# Editing a nanobody against Ap4A hydrolase

The target was diadenosine tetraphosphate (Ap4A) hydrolase from Pseudomonadota.

Target sequence: MSHGDFELDPRLATDSVFIADGPLSQVRLMDDRRYPWLVLVPRVAGVSEWLDLDGGQQRLLLAEINQAGALIRAQAGVEKLNIGALGNIVRQLHVHLVGRHAGDASWPGPVWGAGSAQRFDGEALAQEVERWRIALR

Starting nanobody, numbered sequentially along its chain: QLQLVESGGGLVQPGGSLRLSCEASGFPVSNYINGWYRQAPGKQRELVAFITAGKWISYADSVKGRFTISRDNAKNTVYLQMNSLRPEDTAIYYCAADRWARGPLISYWGKGTPVTVSS

The two are predicted to dock like this:
């Protein structure tokens, strides 16, 4: 751990739900039924981009990306994985992994800024969180 | 019509075994995430096990090592083999099938099959 003042950006907290801790990152589920969509947020204070991480941290993040990506590809109805770190609005480093398929809500365009999130209801959200959580353990 | 029908529940003594079946009609189970859930009286429904279309399998900690999920595509059926049953496994067991289709996640649920574990 680099130090103890990591705080999750409020916009990430609002738009996603905590699933699990990986070795470096919080794994979070985006609250959007349109896509199987995970976000990795490295628990490292003051980093905004991939290159702000040291080599060991980068290796941990890559392993987390590979695990989350494999899980998303294993879902039902996923044909393609999109991986991205943008950060133009939310500056805190976070890496998106999104399962895509032909005919999804924004195909073939990117999901960022496309349409409106379709949030889970409370029971469905809890069910989905638990499914992802036991898969990532 | 798209349906999931559970069967195989019943009364069993602690330490016993049951095999639950979930037969789907109207869609192939192999294209879905297939899950088993359970709900005991007065408790919220909890995930027990699931198998994805890509054959990723996961179990809740409370059943790991005792329960096995499997899928027979030819019979369009998902199974939950429950061994070493305990009184705390008493619940109504539901199967579910989920898929990202054209648009948001679509979920189908069975009506449930009761399991009672008591001496």

All structures and binding effects described here were computed, not measured.

## W56I and P104G

The mutant carrying W56I and P104G was predicted to bind better than the starting nanobody and became the parent sequence. In CDR2, isoleucine kept tryptophan's contacts with target L71 and A74 but gave up A70 and A135. In CDR3, proline had rested against target R33, whereas glycine only grazed R33 and R34. Elsewhere, binder R99 reached target G77. Neither edit could be credited alone.

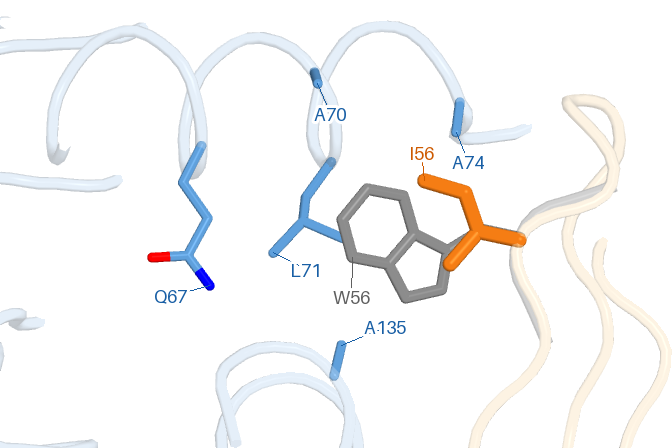
W56I near target A70, L71, A74 and A135, with the old side chain gray, the new one orange and target residues blue. Dashes in these pictures mark polar contacts in a single prediction; some don't hold up in repeat predictions, and the text doesn't count them.

## F50W and S58L

Introducing F50W and S58L into CDR2 decreased predicted affinity, so the parent sequence stayed. Position 50 lost target R131 while keeping A135, and position 58 moved from target I134 to A135. Two hydrogen bonds to the backbone of target A74 also disappeared. The larger side chains may together have crowded this helical surface.

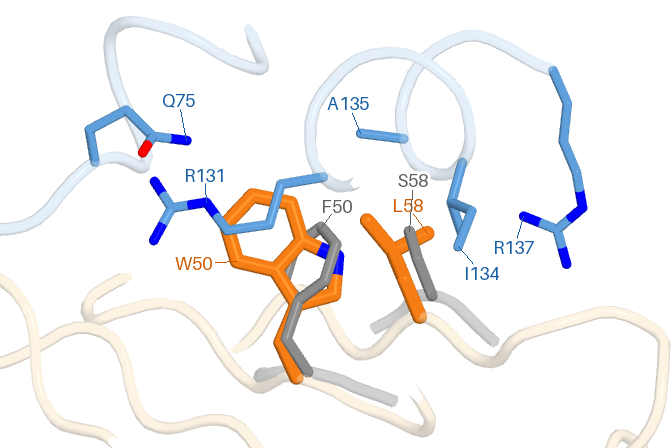
F50W and S58L near target R131, I134 and A135.

## D98T and G103F

Introduced into CDR3, D98T and G103F were a large setback for predicted binding and were dropped. Binder D98 had only brushed target A76, while the backbone of G103 had hydrogen-bonded to target R33. The mutant could not be placed reliably, so its contacts offered no explanation. Losing a flexible glycine may have disturbed the loop.

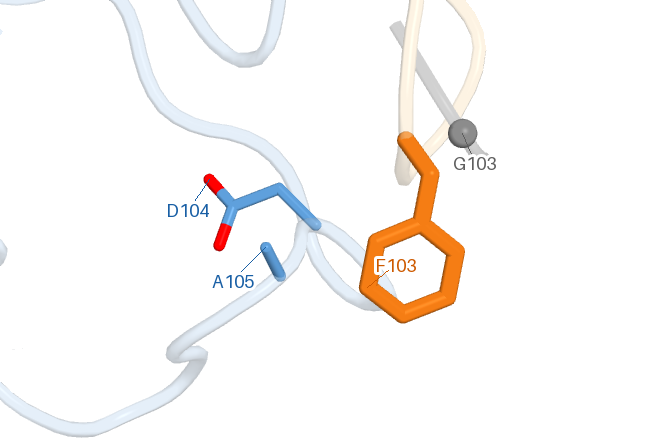
G103F laid onto the earlier design's pose, near target D104 and A105.

## R99L and G104E

The mutant with R99L and G104E was predicted to bind far more weakly than the parent sequence and was discarded. In CDR3, R99 had lain against target A76 and G77, and G104 had skimmed target R33 and R34. No dependable pose emerged, leaving the cause unresolved.

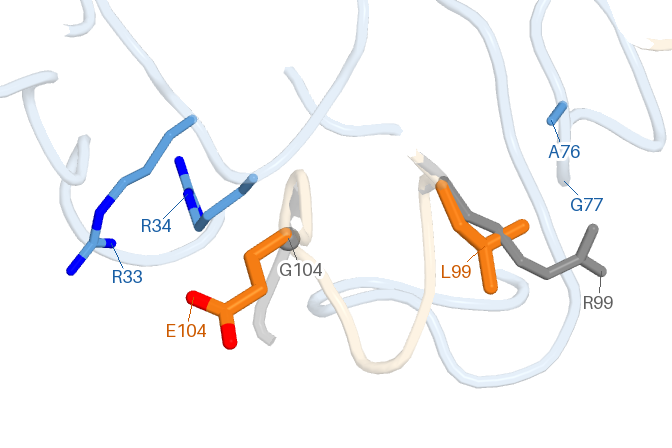
R99L and G104E near target R33, R34, A76 and G77.

## I33D

Introducing I33D into CDR1 greatly increased predicted affinity, and this mutant became the parent sequence. Isoleucine had touched target Q75, A76 and R131. Aspartate kept the first two contacts, hydrogen-bonded to the A76 backbone and formed a salt bridge with R131. Binder W100 also gained a hydrogen bond to target Q75, although a few contacts elsewhere were lost. The carboxylate probably satisfied polar groups that a hydrocarbon could only cover.

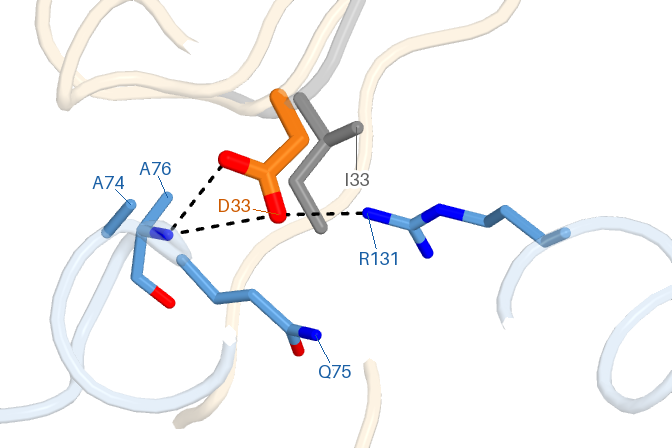
I33D near target Q75, A76 and R131.

## Y32F

In CDR1, Y32F was a neutral change for predicted binding and was not kept. Both rings made only glancing contact with target A76, suggesting that the tyrosine hydroxyl contributed little.

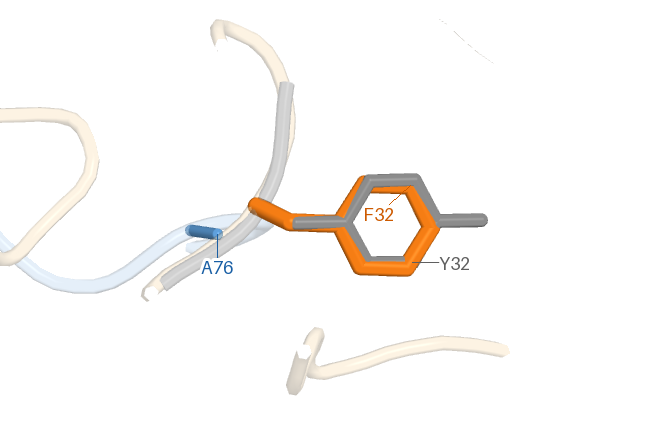
Y32F near target A76.

## A53S

The A53S mutant was predicted to bind about as well as the parent sequence, which stayed. This CDR2 residue still touched target A76 and added hydrogen bonds to the backbones of A74 and A76. A hydroxyl must give up water to form such bonds, which may have cancelled their benefit.

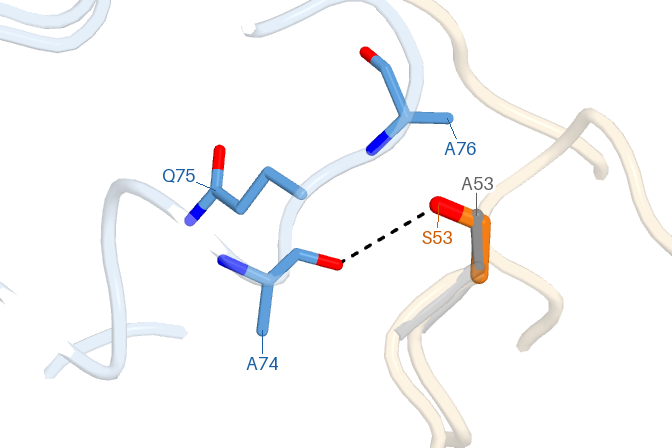
A53S near target A74, Q75 and A76.

## L105I

Introducing L105I into CDR3 left computed affinity essentially unchanged, and it was set aside. A backbone hydrogen bond with target R33 gave way to a faint contact, and binder D98 lost a salt bridge to target R131. The contacts did not explain why these losses were tolerated.

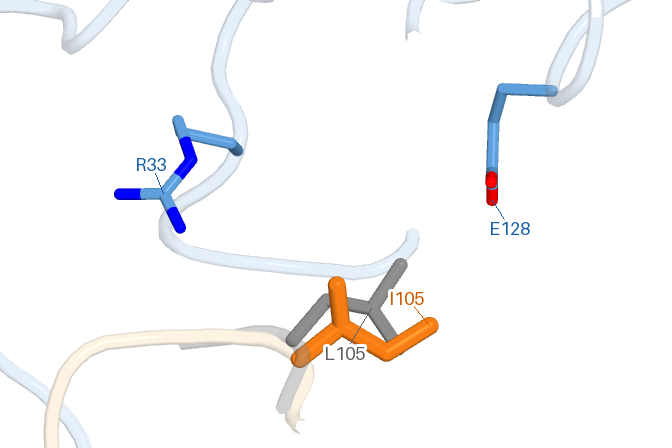
L105I near target R33 and E128.

## W100T

Placed in CDR3, W100T was a severe setback for predicted binding and was rejected. Tryptophan had spread across target R33, R34, Y35, P36 and G77 and hydrogen-bonded to Q75. Threonine retained only the P36 contact and a backbone hydrogen bond with target A76. It was probably too small to bridge the two target loops.

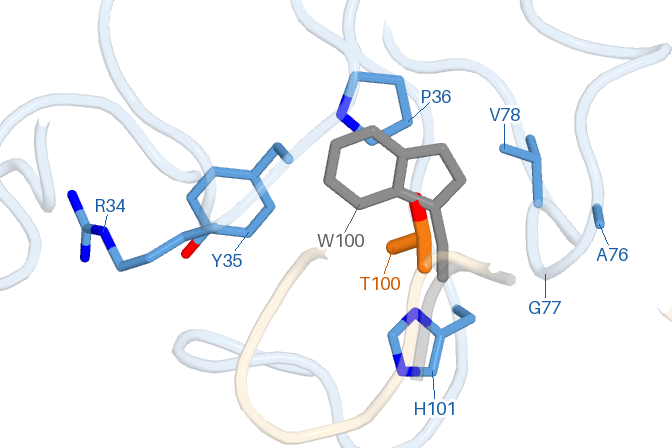
W100T near target R34, Y35, P36, A76 and G77.

## S58A

The S58A mutant was predicted to bind more tightly than the parent sequence and replaced it. Both side chains sat in CDR2 against target I134 and A135, while the backbone of binder R45 gained a hydrogen bond to target Q127. Removing a hydroxyl plausibly suited the nonpolar patch beside position 58.

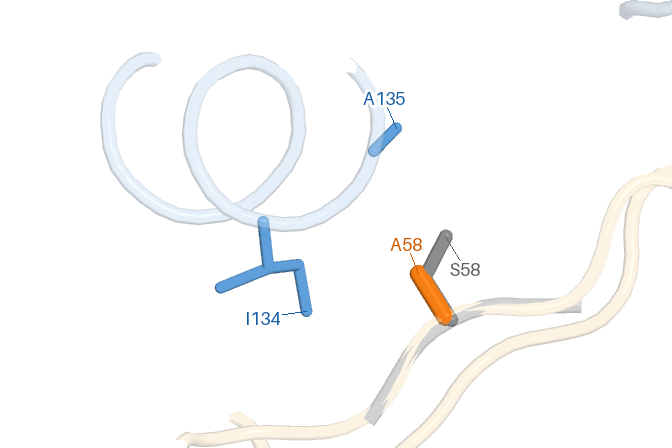
S58A near target I134 and A135.

## F50Y and Y59P

Introducing F50Y and Y59P into CDR2 lowered predicted affinity, and neither was kept. Tyrosine at position 50 gained a hydrogen bond to target R131 but lost phenylalanine's contacts with I134 and A135. Position 59 kept its backbone hydrogen bond to target R137. Either the lost nonpolar packing or proline's rigid backbone could have been responsible.

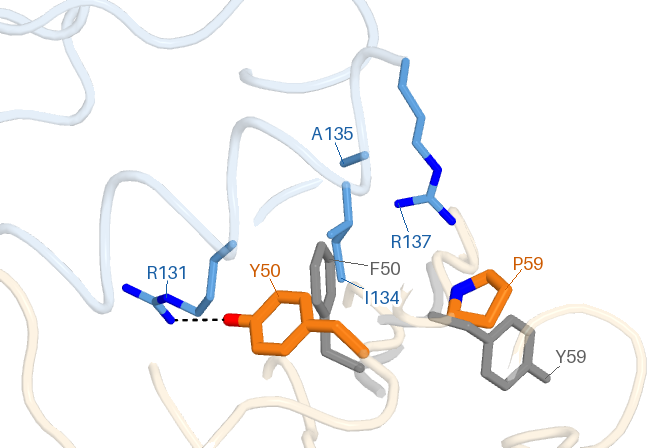
F50Y and Y59P near target R131, I134, A135 and R137.

## Y59T

The Y59T edit was neutral for modelled binding and was not carried forward. The hydrogen bond to target R137 persisted, as might be expected for a contact made through the binder's backbone.

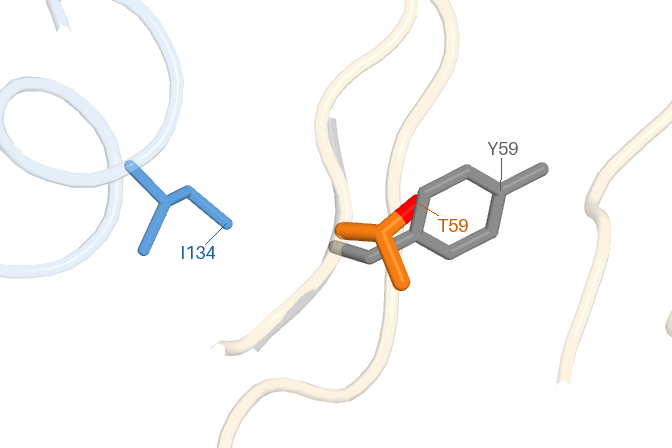
Y59T near target I134.

## A58S and R99L

The mutant combining A58S and R99L was predicted to bind more weakly than the parent sequence, which stayed. Serine still touched target I134 and A135, while leucine kept target A76 but lost G77. Binder R45 lost its bond to target Q127, and binder D61 its salt bridge to target R133. Restoring serine undid an earlier gain, so the cost of R99L, if any, was unclear.

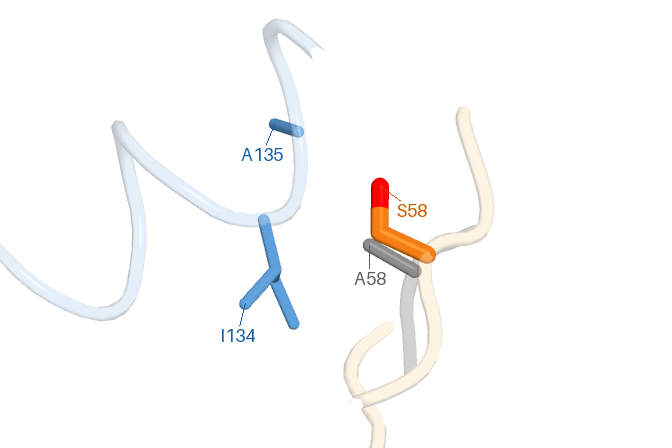
A58S near target I134 and A135.

## A58N and R99L

Introducing A58N and R99L sharply decreased predicted affinity, and both were dropped. Asparagine hydrogen-bonded to the backbone of target I134 but lost A135, and leucine again lost target G77. The pose shifted, and binder W100 lost its hydrogen bond to target Q75. Since the previous mutant shared R99L, the steeper fall pointed to asparagine, perhaps too large and polar for this spot.

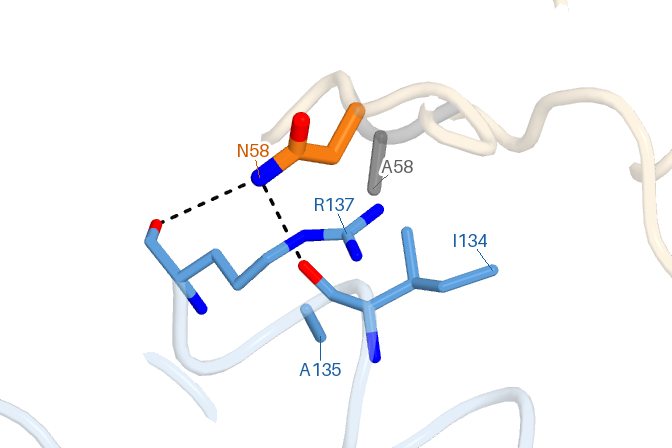
A58N near target I134, A135 and R137.

## N31K

Introduced into CDR1, N31K made little difference to predicted binding and was not retained. Both residues scarcely reached target A76, so the added charge probably faced solvent.

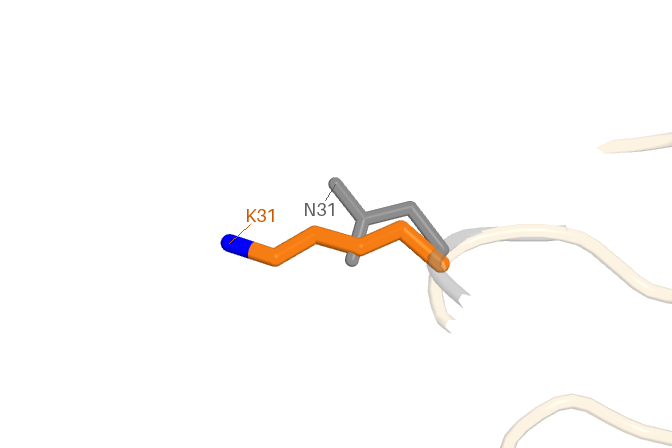
N31K, with no target residue close enough to be drawn.

## The final design and the target's preferences

The best design carried I33D, W56I, S58A and P104G. It was predicted to bind far better than the start, with a confidently modelled interface.

Final sequence: QLQLVESGGGLVQPGGSLRLSCEASGFPVSNYDNGWYRQAPGKQRELVAFITAGKIIAYADSVKGRFTISRDNAKNTVYLQMNSLRPEDTAIYYCAADRWARGGLISYWGKGTPVTVSS

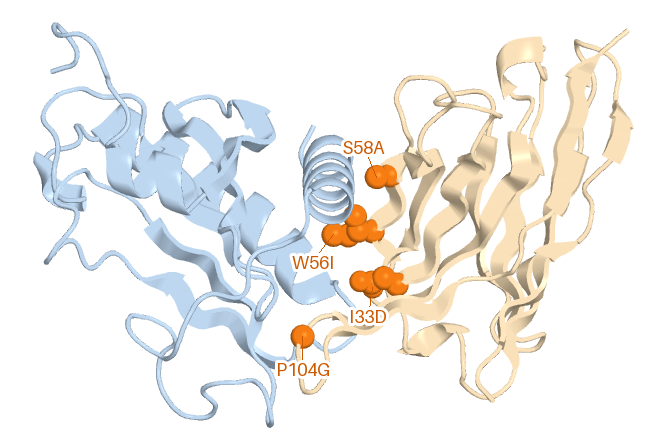
The final complex, with the target pale blue, the binder pale orange and side chains that differ from the start as orange spheres.

The predictions favored a large aromatic at binder position 100, where tryptophan spanned target loops R33–P36 and Q75–V78. They favored aspartate over isoleucine at binder position 33, hydrogen-bonded to the backbone of target A76, although its salt bridge to R131 did not appear in the final model.

Against target I134 and A135, they favored nonpolar side chains on the binder: phenylalanine at 50 and a small alanine at 58. Binder I56, beside target L71 and A74, was supported only together with G104. Binder L47, T52, G54 and D61 also made contacts but were never varied.

The predictions argued against shrinking binder W100 or placing polar residues at 58. Less certainly, because the edits came in pairs, they disfavored added bulk at 50 and 58, proline at 59 and replacing the glycines at 103 and 104. The edits at binder positions 31, 32, 53 and 105 brought no predicted gain, even where they added hydrogen bonds.